# Shaping a minibinder against a Glaciecola STAS domain

The target is a STAS domain-containing protein from Glaciecola. The site is a mostly helical face, where exposed hydrophobic side chains lie among polar and charged ones, bordered by loops and a stretch of strand.

Target sequence: MKPNPILKLPAELTISEVSEFKSEFIAYIDDNEEIILDGSEVNRIDTVGIQLLLSALMYVSKQKKSYIWHTPSSIIYQSVKQLGMKGFSF

Starting minibinder, 88 residues: MSIDFDGMSLEELRKIFDSFAELDLKIAKDLGMSEKFKRLIRDLKKKVRKEEEKRLAADIMYDFIERLIEDEELKKEFEEVEKKIEKQ

Predicted complex (target, then binder):
Amino acid sequence: MKPNPILKLPAELTISEVSEFKSEFIAYIDDNEEIILDGSEVNRIDTVGIQLLLSALMYVSKQKKSYIWHTPSSIIYQSVKQLGMKGFSF
Amino acid sequence: MSIDFDGMSLEELRKIFDSFAELDLKIAKDLGMSEKFKRLIRDLKKKVRKEEEKRLAADIMYDFIERLIEDEELKKEFEEVEKKIEKQ
């Protein structure tokens, strides 16, 4: 049994990087039944990066798939809290 | 840490999306960003509030992101808004 590939999130999930990563994220979701995310390298995210992540994970749900974190991101968690989204985390 | 979108109500999703848009719009007003930029955010808020199916909300967000990326002035204004948010 071979493990599914892990999608590594980029160091910056910001407007400058979002377009290219969006394409990679969608392709990964389309190609895999199990979605496994690695957030260990993320060091900066803006509101568009958060919106991309939310939208992509809704897309996973839309395809009736599920996701897990291989390694969560404390930076994403902290950024969501700083934006006032206390009852919400990825 | 995982969110269960199938268990989340459409109203809860609307609140999440609205919160992101409200923050960006508030800062855009404080910084005096263009009317084109503020209108884009207001249009996003209207579309998300009217969306009756959770599955279509992601498409609205992807369209918003693409509109920001395709227009250099909008992209620069968004970067200014986010820079201000980071300093707060």

Every structure and binding change described here comes from a computational model, and none is an experimental observation. Each variant is compared with the parent sequence, the best design up to that point.

## Helix 3 and its neighbors

The first variant combines E66F and L68F in the binder's helix 3, where E66 forms a salt bridge with the target's K22 and L68 rests against the target's I15. The pair is predicted to diminish binding sharply, and the model cannot place the binder reliably. Phenylalanine cannot keep the salt bridge and may crowd the space beside I15, though either mutation could be responsible.

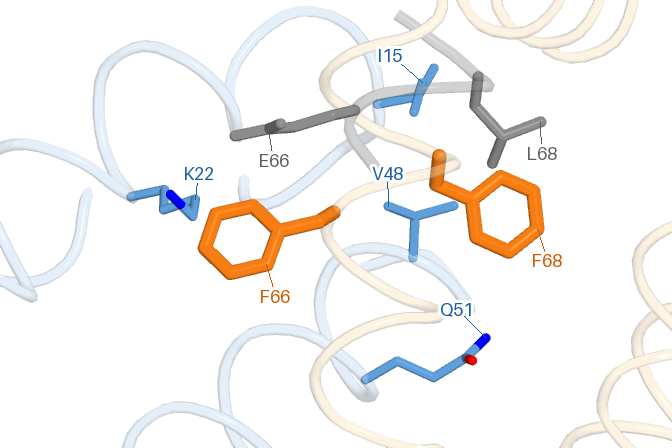
L68F and E66F near target I15, K22, V48 and Q51, with old side chains in gray, new ones in orange and target residues in blue. Dashes in these pictures mark polar contacts in a single prediction; the description keeps to bonds found in a majority of the models.

Next come R55Y and E82K. The binder's R55 lies against target K62, while its E82 hydrogen-bonds to target T47 but sits near the like-charged D46. Predicted binding is about the same, so the parent sequence stays. Y55 reaches target M58 and K62 and hydrogen-bonds to S61, whereas K82 loses T47 and only grazes D46. Gains and losses may cancel.

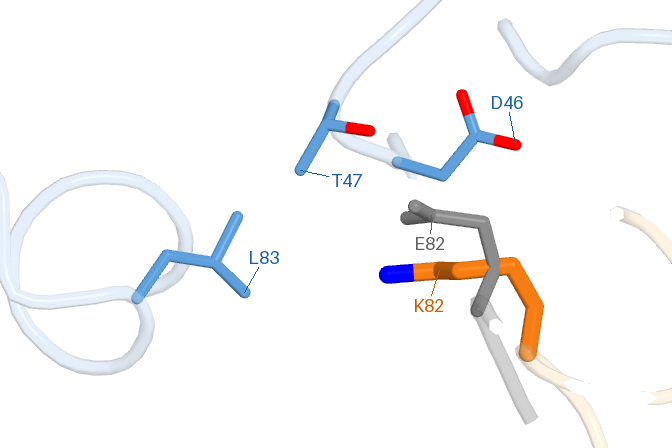
E82K beside target D46, T47 and L83.

L23G, I65V and F78H change three binder helices at once. L23 touches target L83, I65 meets V48 and L52, and F78 covers I15, D46 and V48. By the model, this variant is far less likely to bind, and its placement is uncertain. All three mutations remove hydrophobic surface, and glycine can also loosen a helix, but their effects cannot be separated.

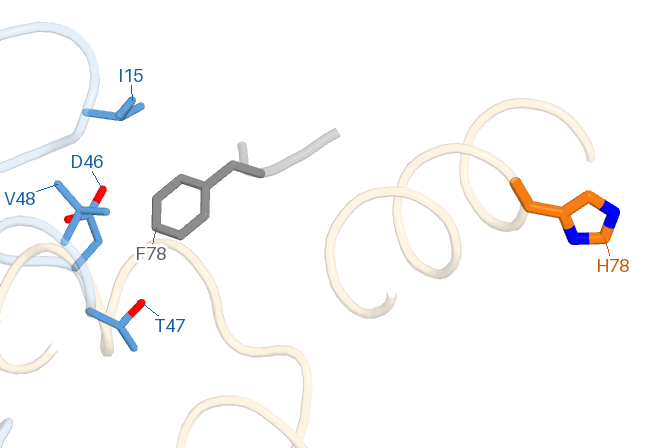
F78H near target I15, D46, T47 and V48, with the variant overlaid on the parent's pose.

M1K, S19R and E66D alter binder residues that contact the target's Y77, M85 and K22, respectively. The model sees little change in binding, and the mutations are not kept. K1 only brushes target F90, R19 still meets M85, and D66 preserves the salt bridge to K22. A shorter acid appears able to do that job.

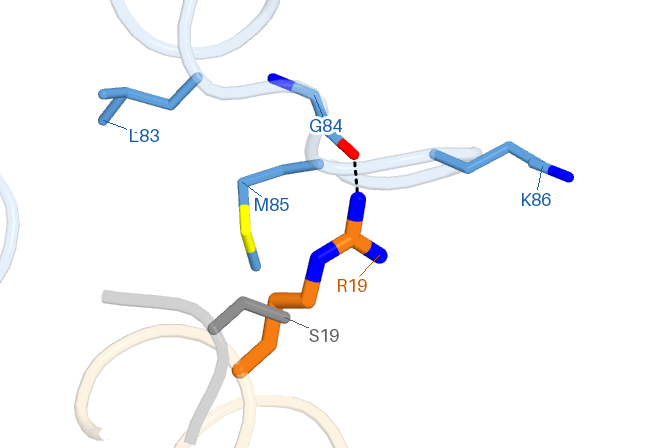
S19R beside target L83, G84, M85 and K86.

## Hydrophobic contacts along helices 1 and 3

In the parent sequence, L13 leans on the target's M58 and L68 on its I15. A variant with L13Q and L68M is predicted to diminish binding, and it yields no dependable pose. Polar glutamine may be a poor partner for methionine, or the flexible M68 may fit less snugly than leucine.

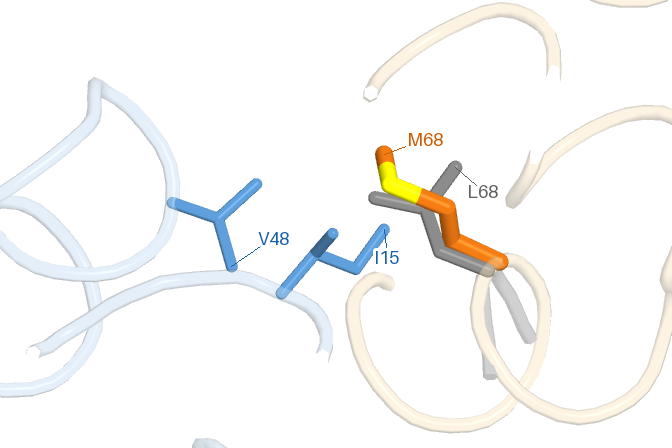
L68M near target I15 and V48.

F17E and I69V come next. The binder's F17 sits against target L54 and M58, and its I69 against target S19. The model rates this pair less likely to bind and is unsure where the binder sits. Putting a charge against hydrophobic side chains is a plausible cost, although the shorter V69 may contribute.

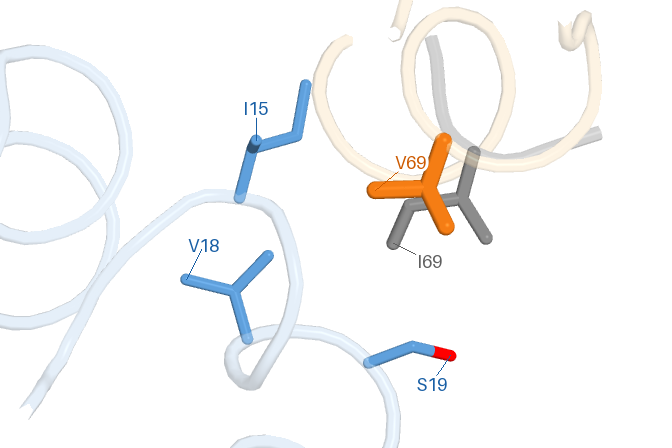
I69V beside target I15, V18 and S19.

L23F enlarges the binder residue touching target L83, and A57E adds a charge at one that only skims target M58. Predicted binding falls, with no trustworthy arrangement of the complex. The ring might be too bulky, or the acid unwelcome near methionine, but there are no contacts to settle the question.

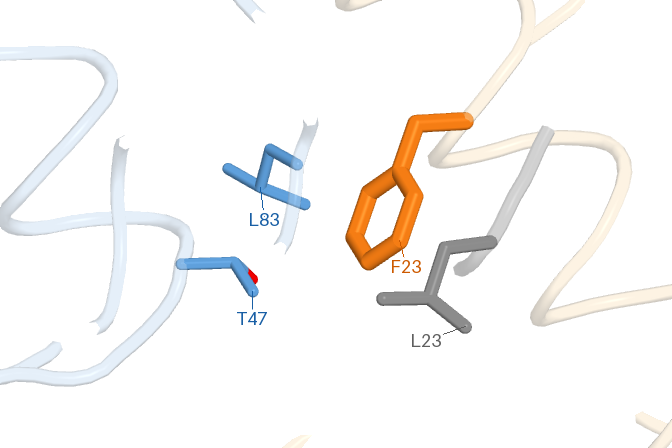
L23F near target T47 and L83.

## Helix 4, helix 1 and the N-terminus

F78N and E79H change neighbors in the binder's helix 4. F78 spans target I15, D46 and V48, while E79 touches I15 and hydrogen-bonds to S16. Together they are predicted to diminish binding greatly, leaving the pose unresolved. As with histidine earlier, a polar residue at 78 probably covers I15 and V48 poorly, and the bond to S16 may suffer too.

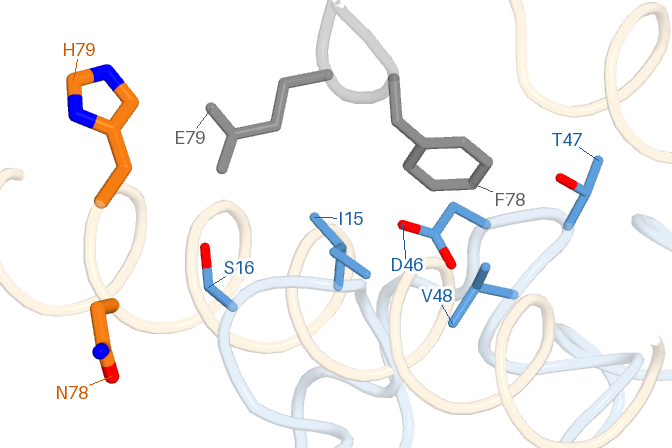
F78N and E79H near target I15, S16, D46, T47 and V48, with the variant overlaid on the parent's pose.

Another variant joins I16M, D24N and F78I. The binder's I16 contacts target M85 and F88, D24 hydrogen-bonds to T47, and F78 lies over I15, D46 and V48. It is less likely to bind, according to the model, which finds no reliable placement. Isoleucine keeps position 78 hydrophobic, so the ring's shape may matter, but the other mutations cloud that inference.

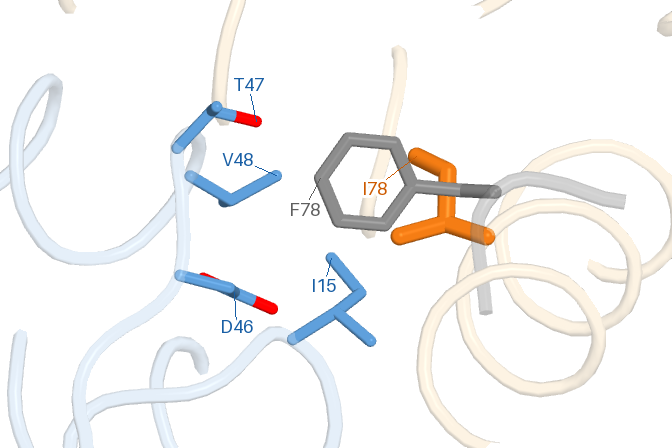
F78I beside target I15, D46, T47 and V48.

S2A and L13F affect the binder's contacts with target Y67 and M58, respectively. The prediction is essentially unchanged, and the parent sequence stands. F13 spreads across target L54, S55 and M58, while A2 leaves Y67 and scarcely reaches G87. The binder's F5 also loses M58, so the larger ring may mostly redistribute the packing.

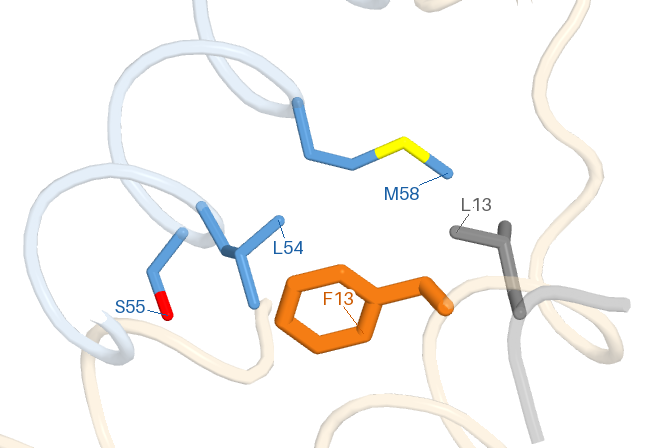
L13F near target L54, S55 and M58.

D24S, E79R and I85V follow. The binder's D24 and E79 hydrogen-bond to target T47 and S16, respectively, and I85 lies just within reach of T47 and L83. This combination is predicted to diminish binding, and the modelled complex is doubtful. Replacing both acids may disrupt their bonds to the target's hydroxyl-bearing residues.

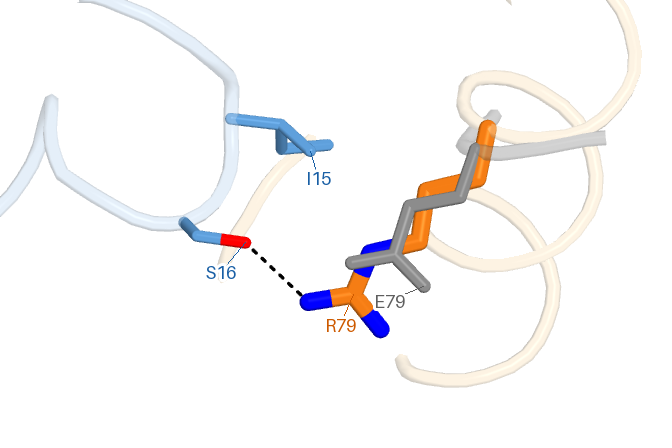
E79R beside target I15 and S16.

M1L and S2M now accompany E82K. The binder's M1 touches target Y77, S2 touches Y67, and E82 hydrogen-bonds to T47 beside D46. The model finds this variant much less likely to bind and cannot settle on a pose. E82K appeared earlier without an overall penalty, so the N-terminal mutations may be at fault, or R55Y may have compensated then.

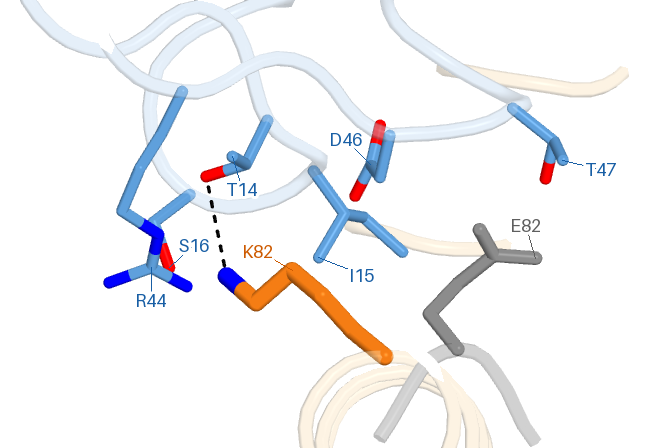
E82K near target T14, I15, S16, R44, D46 and T47.

M1S, I3L and F17L also involve the binder's N-terminal end. M1 meets target Y77, I3 contacts Y67 and F88 with a backbone hydrogen bond to Y67, and F17 touches L54 and M58. The trio is predicted to boost binding and becomes the parent sequence.

S1 makes only glancing contact with target F90, L3 keeps the backbone bond and F88, and L17 retains M58. The binder's F20 gains L54 and F88 but loses L83, and its D24 switches its hydrogen bond from T47 to Q51. Leucine at 17, unlike glutamate, stays hydrophobic and may give F20 room to resettle, though no mutation can be credited alone.

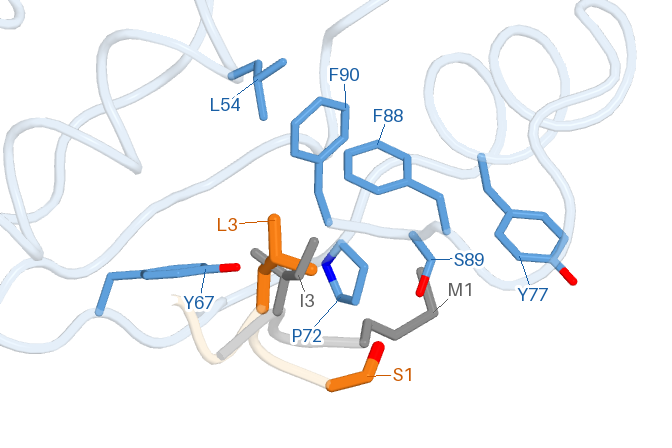
I3L and M1S near target L54, Y67, P72, Y77, F88, S89 and F90.

## The central helical face and the strand edge

S19N and Y62M are made on this new parent sequence. The binder's S19 touches target M85, and Y62 lies among target K22, I26, L52, S55 and Y59, hydrogen-bonding to the backbone of A56. By the model, the variant is more likely to bind, and both mutations carry forward.

N19 still meets M85, M62 keeps only K22 and S55, and the binder's E66 now also nestles against K22. The shrinking contacts at 62 do not explain the gain, though a flexible methionine might fit more easily than a rigid ring.

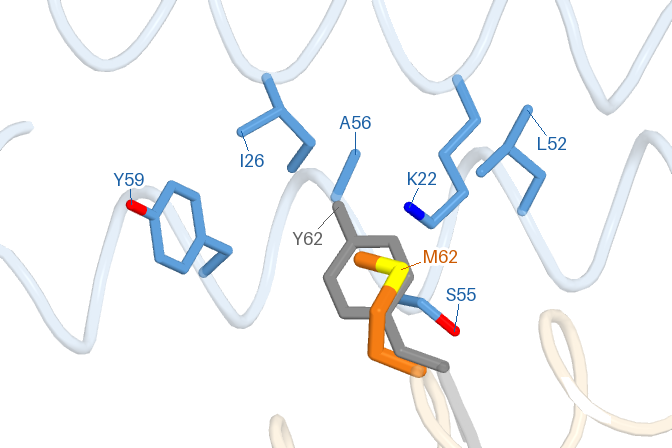
Y62M among target K22, I26, L52, S55, A56 and Y59.

F20M and I65V trim two central binder side chains. F20 contacts target I50, Q51, L54, M85 and F88, while I65 now meets Q51 and L52. The pair is predicted to boost binding and joins the parent sequence.

The pose shifts, with M20 against target T47, I50, Q51 and L83, and V65 adding V48. The binder's S2 and L3 give up their hydrogen bonds to the Y67 backbone, S2 moves to W69 and P72, and S1 reaches Y77. Slimmer side chains may allow this new seating. I65V also appeared in the poorly rated variant with L23G and F78H, so its value probably depends on its neighbors.

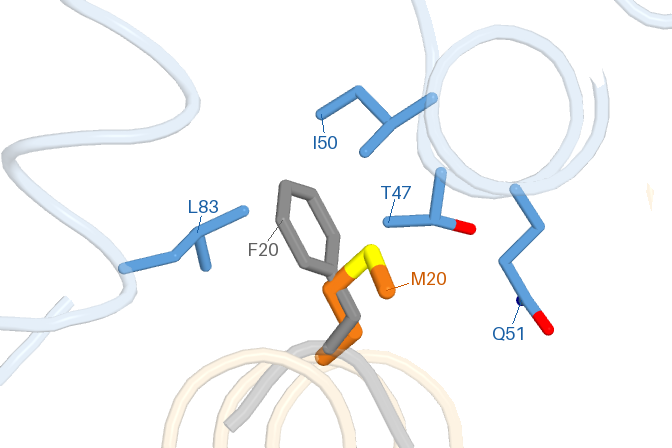
F20M near target T47, I50, Q51 and L83, with the previous binder overlaid on the new pose.

S2N and E79K act on separate parts of the interface. The binder's S2 rests on target W69 and P72, and E79 touches I15 and hydrogen-bonds to S16. Predicted binding drops, so neither is kept. N2 retains P72 but loses W69, and K79 retains I15 but loses the bond to S16. Either loss could account for the decline.

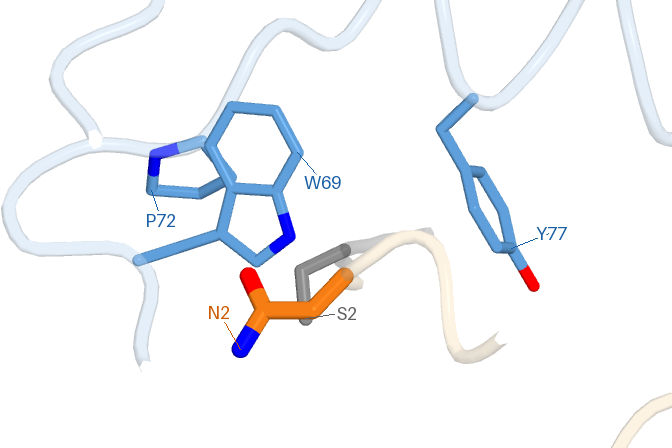
S2N beside target W69, P72 and Y77.

## The whole interface

The best design carries M1S, I3L, F17L, S19N, F20M, Y62M and I65V. The model rates it far more likely to bind than the starting design and is confident in its interface.

Final sequence: SSLDFDGMSLEELRKILDNMAELDLKIAKDLGMSEKFKRLIRDLKKKVRKEEEKRLAADIMMDFVERLIEDEELKKEFEEVEKKIEKQ

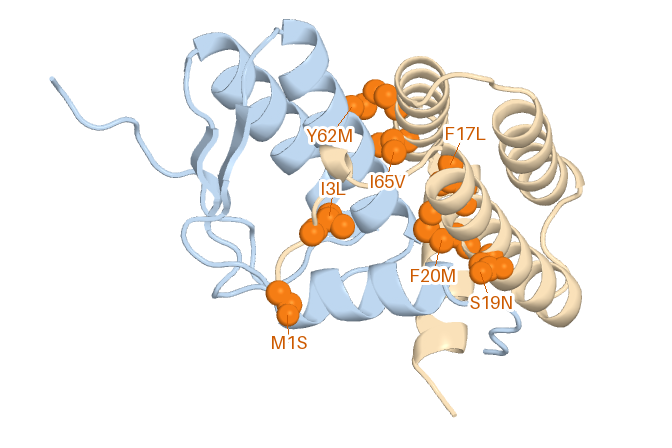
The final complex, with the target in pale blue, the binder in pale orange and side chains that differ from the start as orange spheres.

The predictions favor a hydrophobic center built from moderately sized side chains. The binder's M20, M61, M62 and V65 cover the target's helix from T47 to S55, while L3 and F5 meet L54 and L57 and form backbone hydrogen bonds to W69 and Y67, respectively. Leucine suits binder position 17, and N19 hydrogen-bonds to the backbone of target L83. Around target I15 and V48, the model favors keeping the binder's L68 and aromatic F78.

At the rim, it favors binder acids: E66 for target K22, E79 for S16, D24 for T47, D59 for K62 and E86 for R44. Because mutations always came in groups, the warnings are tentative. The predictions argue against polar residues at binder positions 13, 17 and 78, against glycine or phenylalanine at 23, against phenylalanine at 66 and 68 together, and against replacing E79 with histidine, arginine or lysine.